Our target was a SpoVT-AbrB domain-containing protein from Bacillaceae: MYTKNYSVPVELNKAIDMIIECTVSTRFTVRIPKLIREILSISPGDLVNVGFSNNQEALLISKAIHDTIDNKIIVSKSNIITIPVELRRYLNIKRGDQFKIYNINNRIMVLMKKK

We started from this antibody Fv: VH: QVQLQQSGPGLVKPSGTLSLTCAVSGASVSGFRTWSWVRQSPGRGLEWIGGIFFRGITNYSPSLKSRVTMSVDQPKNQFSLHLTSVTAADTAVYYCARLSSVTAYWGQGTLVTVSS VL: DIQLTQSPSSLSVSVGDRVTITCRASQAIDFLLAWYQQKPGKAPKLLLYAAEYLQSGVPSRFSGSGSGTDFTLTISSLQPEDFATYYCQHYDEYYFFGGGTKVEIK

Predicted complex (target, then binder):
Amino acid sequence: MYTKNYSVPVELNKAIDMIIECTVSTRFTVRIPKLIREILSISPGDLVNVGFSNNQEALLISKAIHDTIDNKIIVSKSNIITIPVELRRYLNIKRGDQFKIYNINNRIMVLMKKK
Amino acid sequence: QVQLQQSGPGLVKPSGTLSLTCAVSGASVSGFRTWSWVRQSPGRGLEWIGGIFFRGITNYSPSLKSRVTMSVDQPKNQFSLHLTSVTAADTAVYYCARLSSVTAYWGQGTLVTVSS
Amino acid sequence: DIQLTQSPSSLSVSVGDRVTITCRASQAIDFLLAWYQQKPGKAPKLLLYAAEYLQSGVPSRFSGSGSGTDFTLTISSLQPEDFATYYCQHYDEYYFFGGGTKVEIK
């Protein structure tokens, strides 16, 4: 099940603020906080699907359960993910950017870029 | 099951344009994903040419960027490669592919020969 | 640009042998390295990604290790279907491929 639906932001109005922030490293990585890993059942070596909201301001990350052609990335042994260059360029993500973390239905981590 | 089916001429004259098309079945070409072209020759081995991403955003190999264009035909669910000003050095087997850091699906390959 | 240097360029080996292939990157690439297998007349097939993780359906006799600049692919006990050419590959901004290692029957 997943997150390719970028034309309708309905899921964002159901997002629960986790009161957690994360920062894009100099290598374009983001560490997944422990609470989020527990809620989404994410462990090192897992694949996550990566999508974005229709307003292009949020990344949508969920555990990849099915074999799909979707954009999948690996969770490292340090519990980090590396933002693919296509996403960095498309969303204009820069080193040091900060994101607020939201949760939809205990299945989707939403990274909302701070203004 | 995603399948990639290539088409296009296997012979191109020097200074001409190499044009190949890849038909995608089992997934939308317009989805949130990158579609790539790769070529292989005895002298250079495997060489990534470039890719086309969502909404037509392209990323080309620096060595080929000046001669390469890629496009999507959404109604036909196809993506295409155009390489201009070809020489004998461009003779290779060309592959379309769906590549990412964790995924690889390949077309069948097309030998393109640049010859008079 | 990042260059990937594979060694050896070819191996003559027997079924049952342990095979080790190395890939060295000209700059540190963390563990963003994949291994591909290619048989004559066929497209490459992804075996391992992120240095050590097996693609679905790949036998456990294949393993990978390394980070930074030095990476290895190991086949613990070579099978007849493993005679092929193996490529390492890195992706960050662009895709880079190694020169290949041909594994041949002795």

Residues are numbered sequentially along each chain, not by an antibody scheme. No binding was measured here; every structure and every effect is a prediction.

Let's begin with the site. The heavy chain covered the target loop around Ile69 and Asn71, an aromatic patch of Tyr6, Phe52 and Tyr90, and Glu86 on a helix. The light chain lay across a target strand at Ile74 and paired acidic side chains with Lys77, Arg88 and Arg89. A script chose the mutations, always applying them to the best design so far, which I'll call the template.

The first design was light-chain Phe31Tyr, which in silico should raise affinity for the target. The phenylalanine had rested against target Ser76. Tyrosine kept that contact, reached Ile80, and hydrogen-bonded to both the backbone and side chain of Thr82. The added hydroxyl probably gave the ring a polar anchor without sacrificing its packing. This became the template.

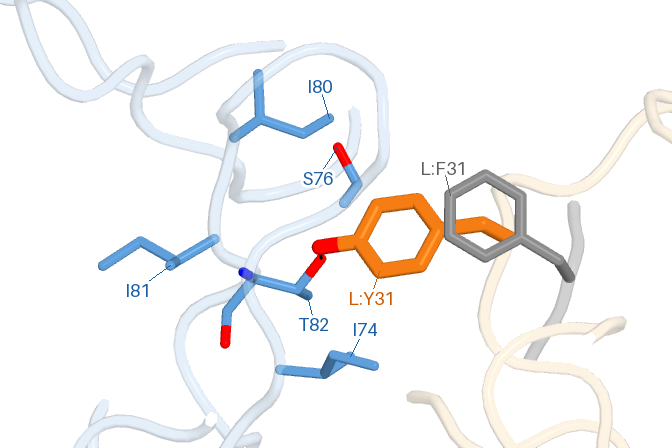
Light-chain Phe31Tyr, with the old side chain in gray, the new one in orange, and target residues including Ser76, Ile80 and Thr82 in blue. Throughout, dashed lines are the polar contacts of just the one model drawn; a bond that most other predictions lack is treated as absent in the text.

Next came heavy-chain Gly26Thr, Phe32Leu and Arg55Lys, which together seemed to enhance predicted affinity. Leu32 kept target Tyr6 and Phe52 and a backbone hydrogen bond to Asn71, while letting go of Leu87 and Tyr90. Position 26 made no lasting contact either way, and position 55 only grazed target Tyr90. These contacts don't explain the gain, and we can't credit any one mutation. All three were carried forward.

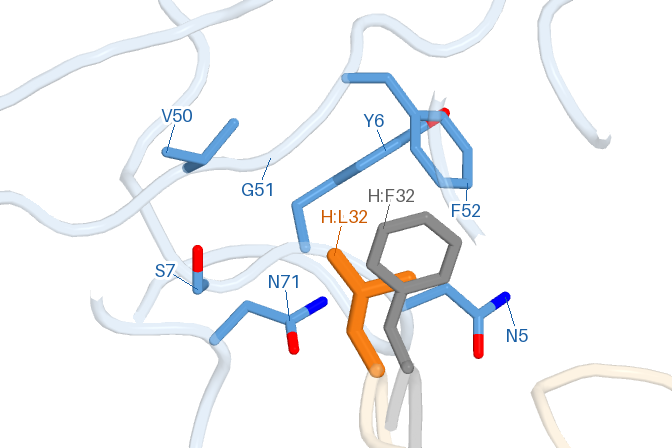
Heavy-chain Phe32Leu beside target Tyr6, Phe52 and Asn71.

For heavy-chain Ser100Asp with light-chain Leu32Tyr, our calculations indicated that the pair strongly disfavored complex formation. The serine had only brushed target Lys72, while the leucine had sat against Thr82. Afterward, the antibody could not be placed reliably. A crowded ring or a poorly accommodated charge might have been responsible, but we had no trustworthy contacts to decide. The template stayed.

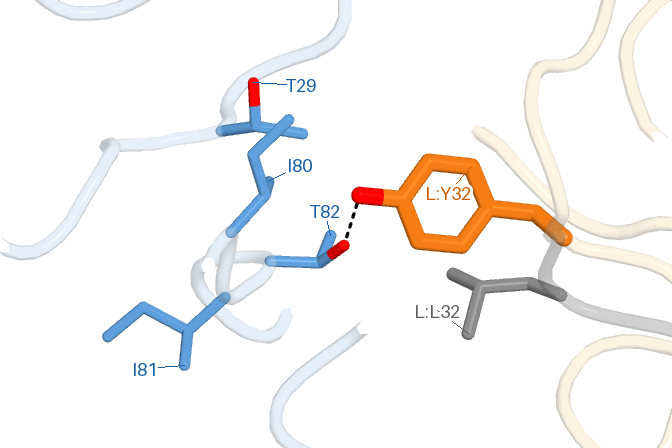
Light-chain Leu32Tyr with target Thr29, Ile80, Ile81 and Thr82.

In silico, light-chain Ala50Trp should sharply lower affinity. Alanine had touched target Ile74, and tryptophan reached Thr82 as well. However, light-chain Tyr31 lost its contact with target Ser76 and its bond to the Thr82 backbone, and heavy-chain Leu32 lost target Tyr6. The bulky indole probably intruded on space that Tyr31 needed. We kept alanine.

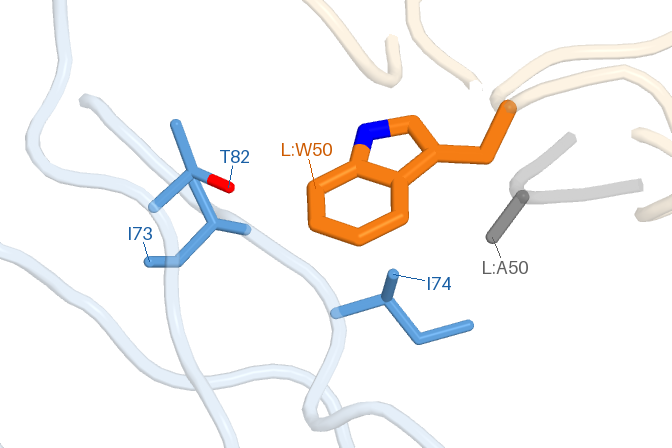
Light-chain Ala50Trp near target Ile73, Ile74 and Thr82.

Light-chain Ile29Asp seemed to diminish predicted affinity. Isoleucine had hardly met target Arg27, whereas aspartate formed a salt bridge with it, and light-chain Glu93 gained another with target Arg88. But light-chain Tyr31 lost both hydrogen bonds to target Thr82. The isoleucine may have supported the loop that positioned Tyr31, a job the new charge pairs could not replace. The mutation was dropped.

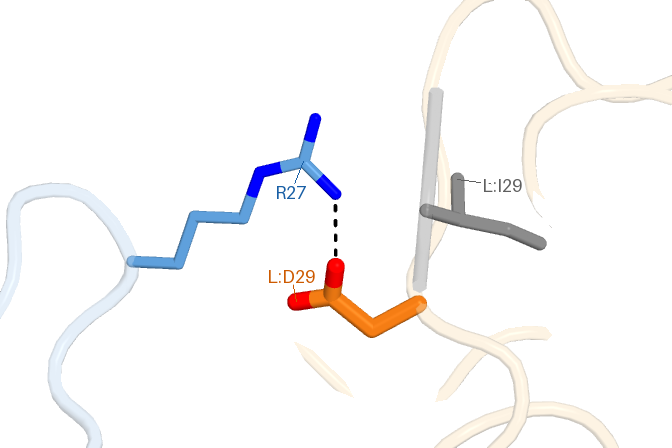
Light-chain Ile29Asp and target Arg27.

Our calculations indicated that heavy-chain Phe54Ile was roughly neutral toward complex formation. Phenylalanine had lain against target Phe52 and Tyr90, and isoleucine contacted both, plus Tyr6. This suggested that the aromatic patch needed a hydrophobic partner here, though not necessarily a ring. With no clear gain, the template kept phenylalanine.

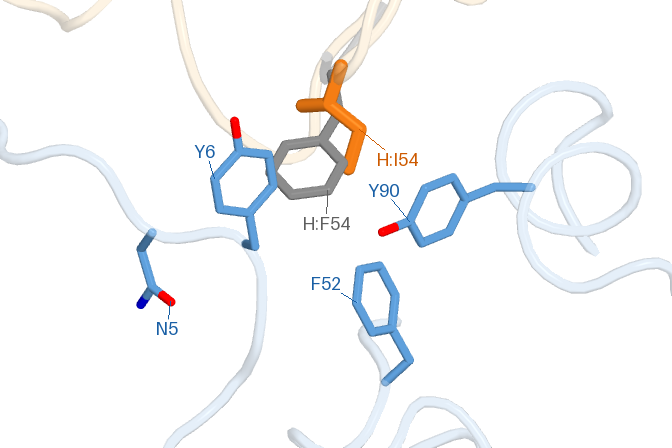
Heavy-chain Phe54Ile among target Tyr6, Phe52 and Tyr90.

The next design paired light-chain Asp30Gln and Tyr31Ile, and in silico it should lower affinity. Glutamine still touched target Arg27 but, being neutral, could not keep aspartate's salt bridge. Isoleucine scarcely reached target Ser76 and had no hydroxyl to offer Thr82. Light-chain Tyr91 also lost a hydrogen bond to target Glu86. Any of these losses could have mattered, and neither mutation was kept.

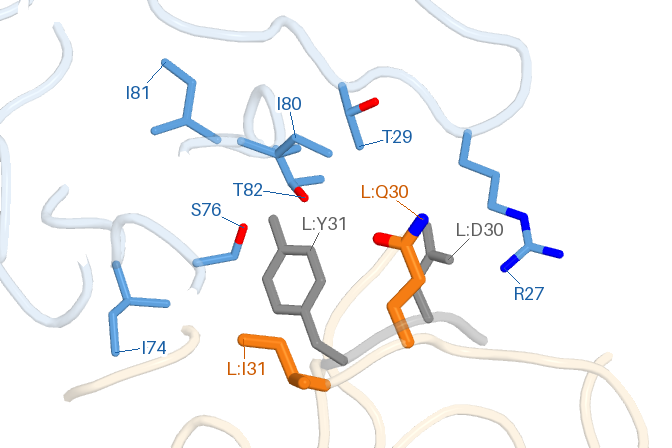
Light-chain Asp30Gln and Tyr31Ile with target Arg27, Ser76 and Thr82.

In the framework, light-chain Tyr49Trp seemed to diminish modelled affinity. Tyrosine had packed against target Ile74, and tryptophan added Leu47. Elsewhere, heavy-chain Thr34 gained hydrogen bonds to target Asn71 as heavy-chain Leu32 lost one. Heavy-chain Phe54 came away from target Tyr90, and light-chain Glu52 stopped packing against target Lys77. Perhaps these shifts cost more than the larger ring gained. The template was unchanged.

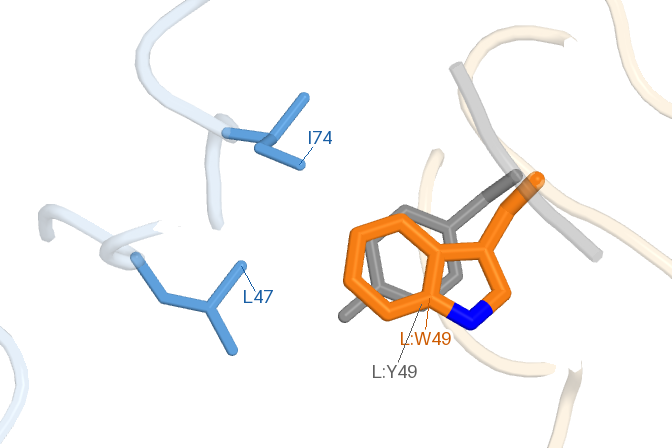
Light-chain Tyr49Trp beside target Leu47 and Ile74.

At the same position, our calculations indicated that light-chain Tyr49Phe disfavored complex formation. The ring still met target Ile74, and the only loss was the bond from light-chain Tyr31 to the target's Thr82 backbone. The contacts don't show why removing this hydroxyl mattered, but touching Ile74 was apparently not the whole job. We set this design aside.

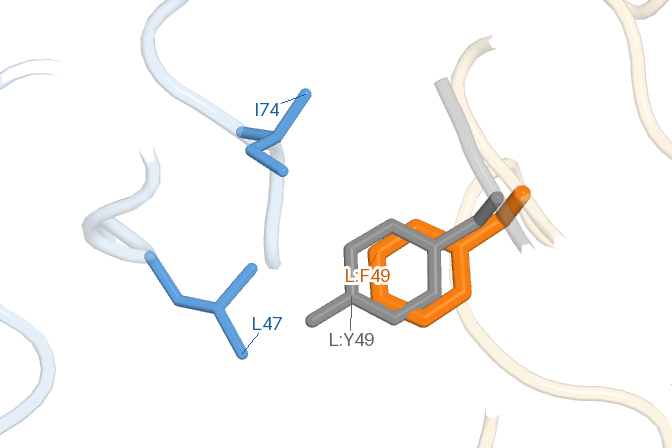
Light-chain Tyr49Phe beside target Leu47 and Ile74.

In silico, heavy-chain Asn59Ser with light-chain Tyr53Glu should greatly lower affinity. Serine preserved asparagine's hydrogen bond to target Arg89. Glutamate kept target Ile74 but lost the tyrosine's contact with Gly45, and light-chain Tyr49 also slipped off Ile74. A carboxylate was plausibly a poor cover for this nonpolar surface, although the two mutations weren't tested separately. Both were discarded.

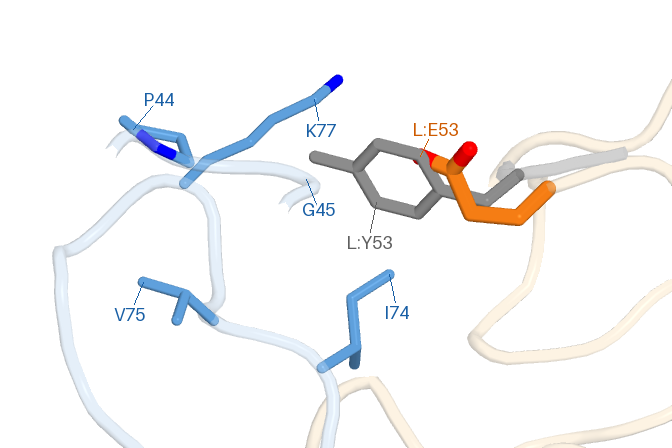
Light-chain Tyr53Glu with target Pro44, Gly45, Ile74 and Lys77.

Heavy-chain Phe53Asn and Arg98Met together seemed to diminish predicted affinity severely. The phenylalanine had leaned on target Glu86 and Leu87, and the arginine had hydrogen-bonded to the backbone of Ile69 and Asp70. No dependable complex emerged for the new design. Asparagine lacks the broad hydrophobic face, and methionine's side chain cannot donate those bonds, so either could have hurt. The template stood.

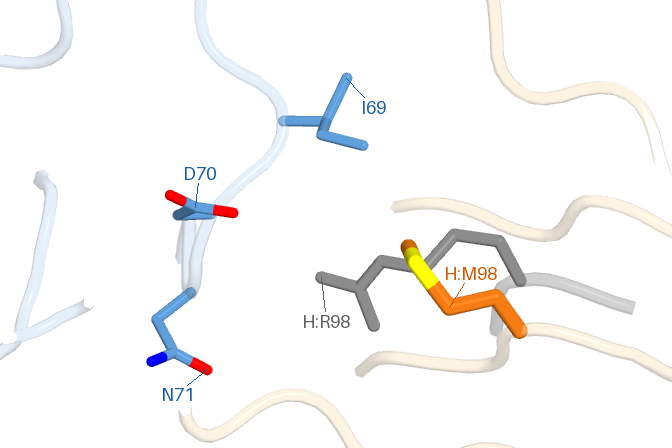
Heavy-chain Arg98Met near target Ile69, Asp70 and Asn71.

Our calculations indicated that heavy-chain Thr34Asp strongly disfavored complex formation. Threonine had hydrogen-bonded to target Glu86, whereas aspartate put a negative charge beside that acid. Heavy-chain Ala27 and Arg33 also lost target Ile69, and heavy-chain Leu32 lost a bond to Asn71. Repulsion probably displaced the loop, outweighing a new salt bridge from heavy-chain Arg98 to target Asp70. Threonine stayed.

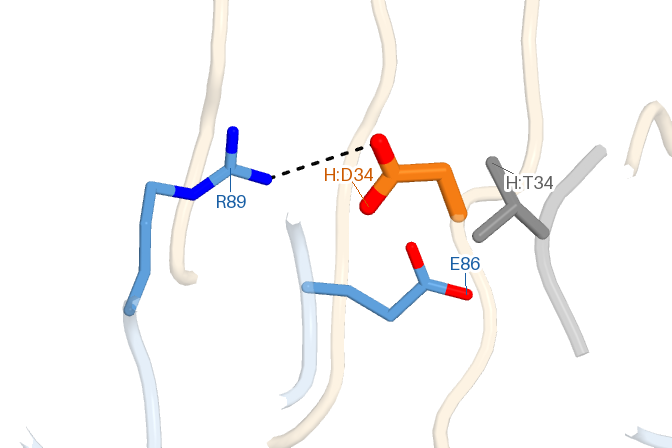
Heavy-chain Thr34Asp with target Glu86 and Arg89.

Then came heavy-chain Thr26Trp, Leu32Phe and Asn59Asp, which in silico should lower affinity. Position 26 still found no steady partner. Phenylalanine added packing against target Gly51, Asn71 and Leu87, and aspartate turned the hydrogen bond with target Arg89 into a salt bridge. The interface looked richer, so its contacts don't account for the decline. None of the three was retained.

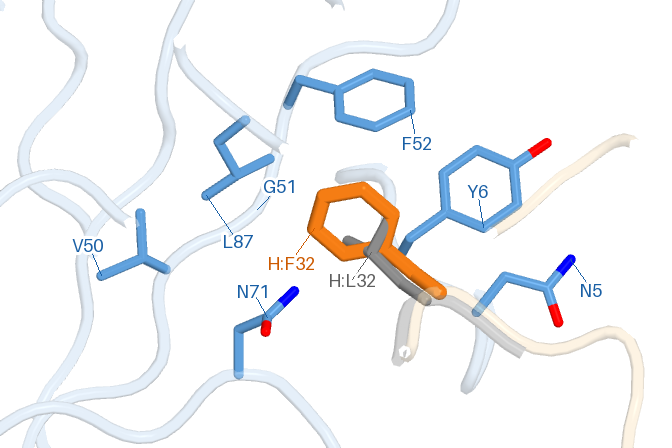
Heavy-chain Leu32Phe among target Tyr6, Gly51, Phe52, Asn71 and Leu87.

Heavy-chain Leu32Phe with light-chain Tyr31Phe, both returns to starting residues, seemed to diminish computed affinity greatly. The heavy-chain ring traded target Tyr6 for Gly51, Asn71 and Leu87. The light-chain ring kept target Ser76 but lost both bonds to Thr82, and light-chain Leu32 lost Thr82 too. That fit the value of the hydroxyl in our first design, though the heavy-chain mutation may have contributed. We kept the template.

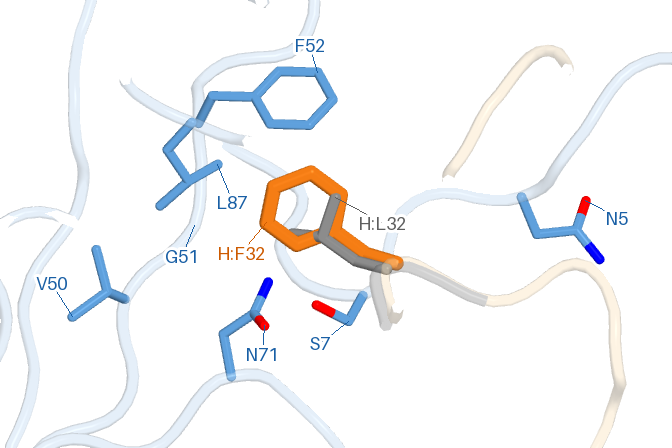
Heavy-chain Leu32Phe among target Gly51, Phe52, Asn71 and Leu87.

For heavy-chain Thr103Gln with light-chain Tyr49Arg, our calculations indicated that the pair favored complex formation. Threonine had only skimmed target Lys72, while the longer glutamine hydrogen-bonded to the Thr68 backbone. Arginine kept target Ile74 and added Leu47, presumably using its long aliphatic stem, and heavy-chain Thr34 gained bonds to target Asn71. Notice that tryptophan at position 49 had produced those same Leu47 and Asn71 contacts yet fared worse. The glutamine's bond or arginine's flexibility and charge might explain the difference, but neither mutation was tested alone. Both entered the template.

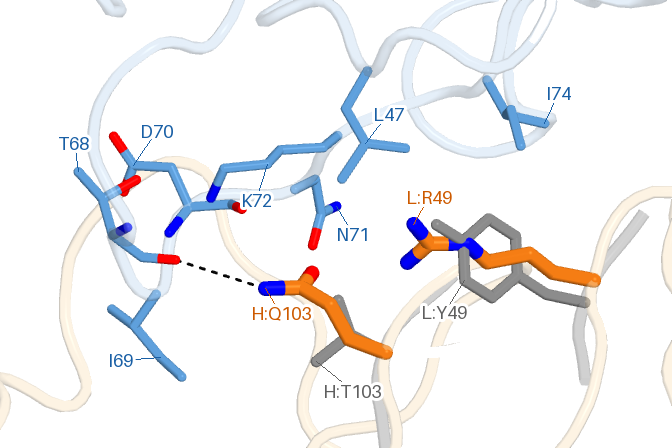
Light-chain Tyr49Arg and heavy-chain Thr103Gln with target Leu47, Thr68, Lys72 and Ile74.

That was the best design overall, predicted to bind far better than the start. It carried heavy-chain Gly26Thr, Phe32Leu, Arg55Lys and Thr103Gln, with light-chain Phe31Tyr and Tyr49Arg.

Here is its sequence: VH: QVQLQQSGPGLVKPSGTLSLTCAVSTASVSGLRTWSWVRQSPGRGLEWIGGIFFKGITNYSPSLKSRVTMSVDQPKNQFSLHLTSVTAADTAVYYCARLSSVQAYWGQGTLVTVSS VL: DIQLTQSPSSLSVSVGDRVTITCRASQAIDYLLAWYQQKPGKAPKLLLRAAEYLQSGVPSRFSGSGSGTDFTLTISSLQPEDFATYYCQHYDEYYFFGGGTKVEIK

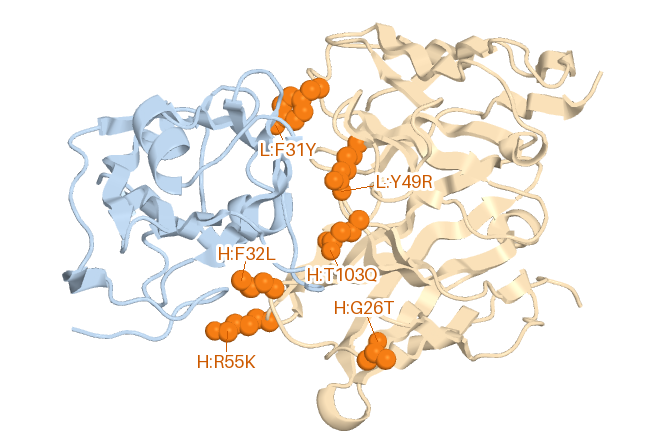
The whole final complex, with the target in pale blue, the binder in pale orange, and side chains that differ from the start as orange spheres.

So what does this target want from a binder? On the light chain, the predictions favored tyrosine at 31, bonding to target Thr82, the only gain isolated by a single mutation. They favored covering target Ile74 with a small residue at 50 and an aromatic one at 53, with arginine at 49 when accompanied by heavy-chain Gln103. Light-chain acids at 52, 92 and 93 paired with the target's positive charges, although they were never varied.

On the heavy chain, the predictions favored hydrogen-bond donors: Thr34 for target Glu86 and Asn71, and Arg98 and Gln103 for the target backbone from Thr68 to Asp70. Hydrophobic side chains at heavy-chain 32, 53 and 54 covered the aromatic patch and adjoining helix. Leucine at 32 appeared in the best designs, and phenylalanine and isoleucine did about equally well at 54.

The predictions argued against an acid facing target Glu86, bulk at light-chain 50, aspartate at light-chain 29, and tryptophan or phenylalanine at light-chain 49. Above all, they favored keeping the hydrogen bonds to target Thr82: every design that lost one fared worse, whatever contacts it gained.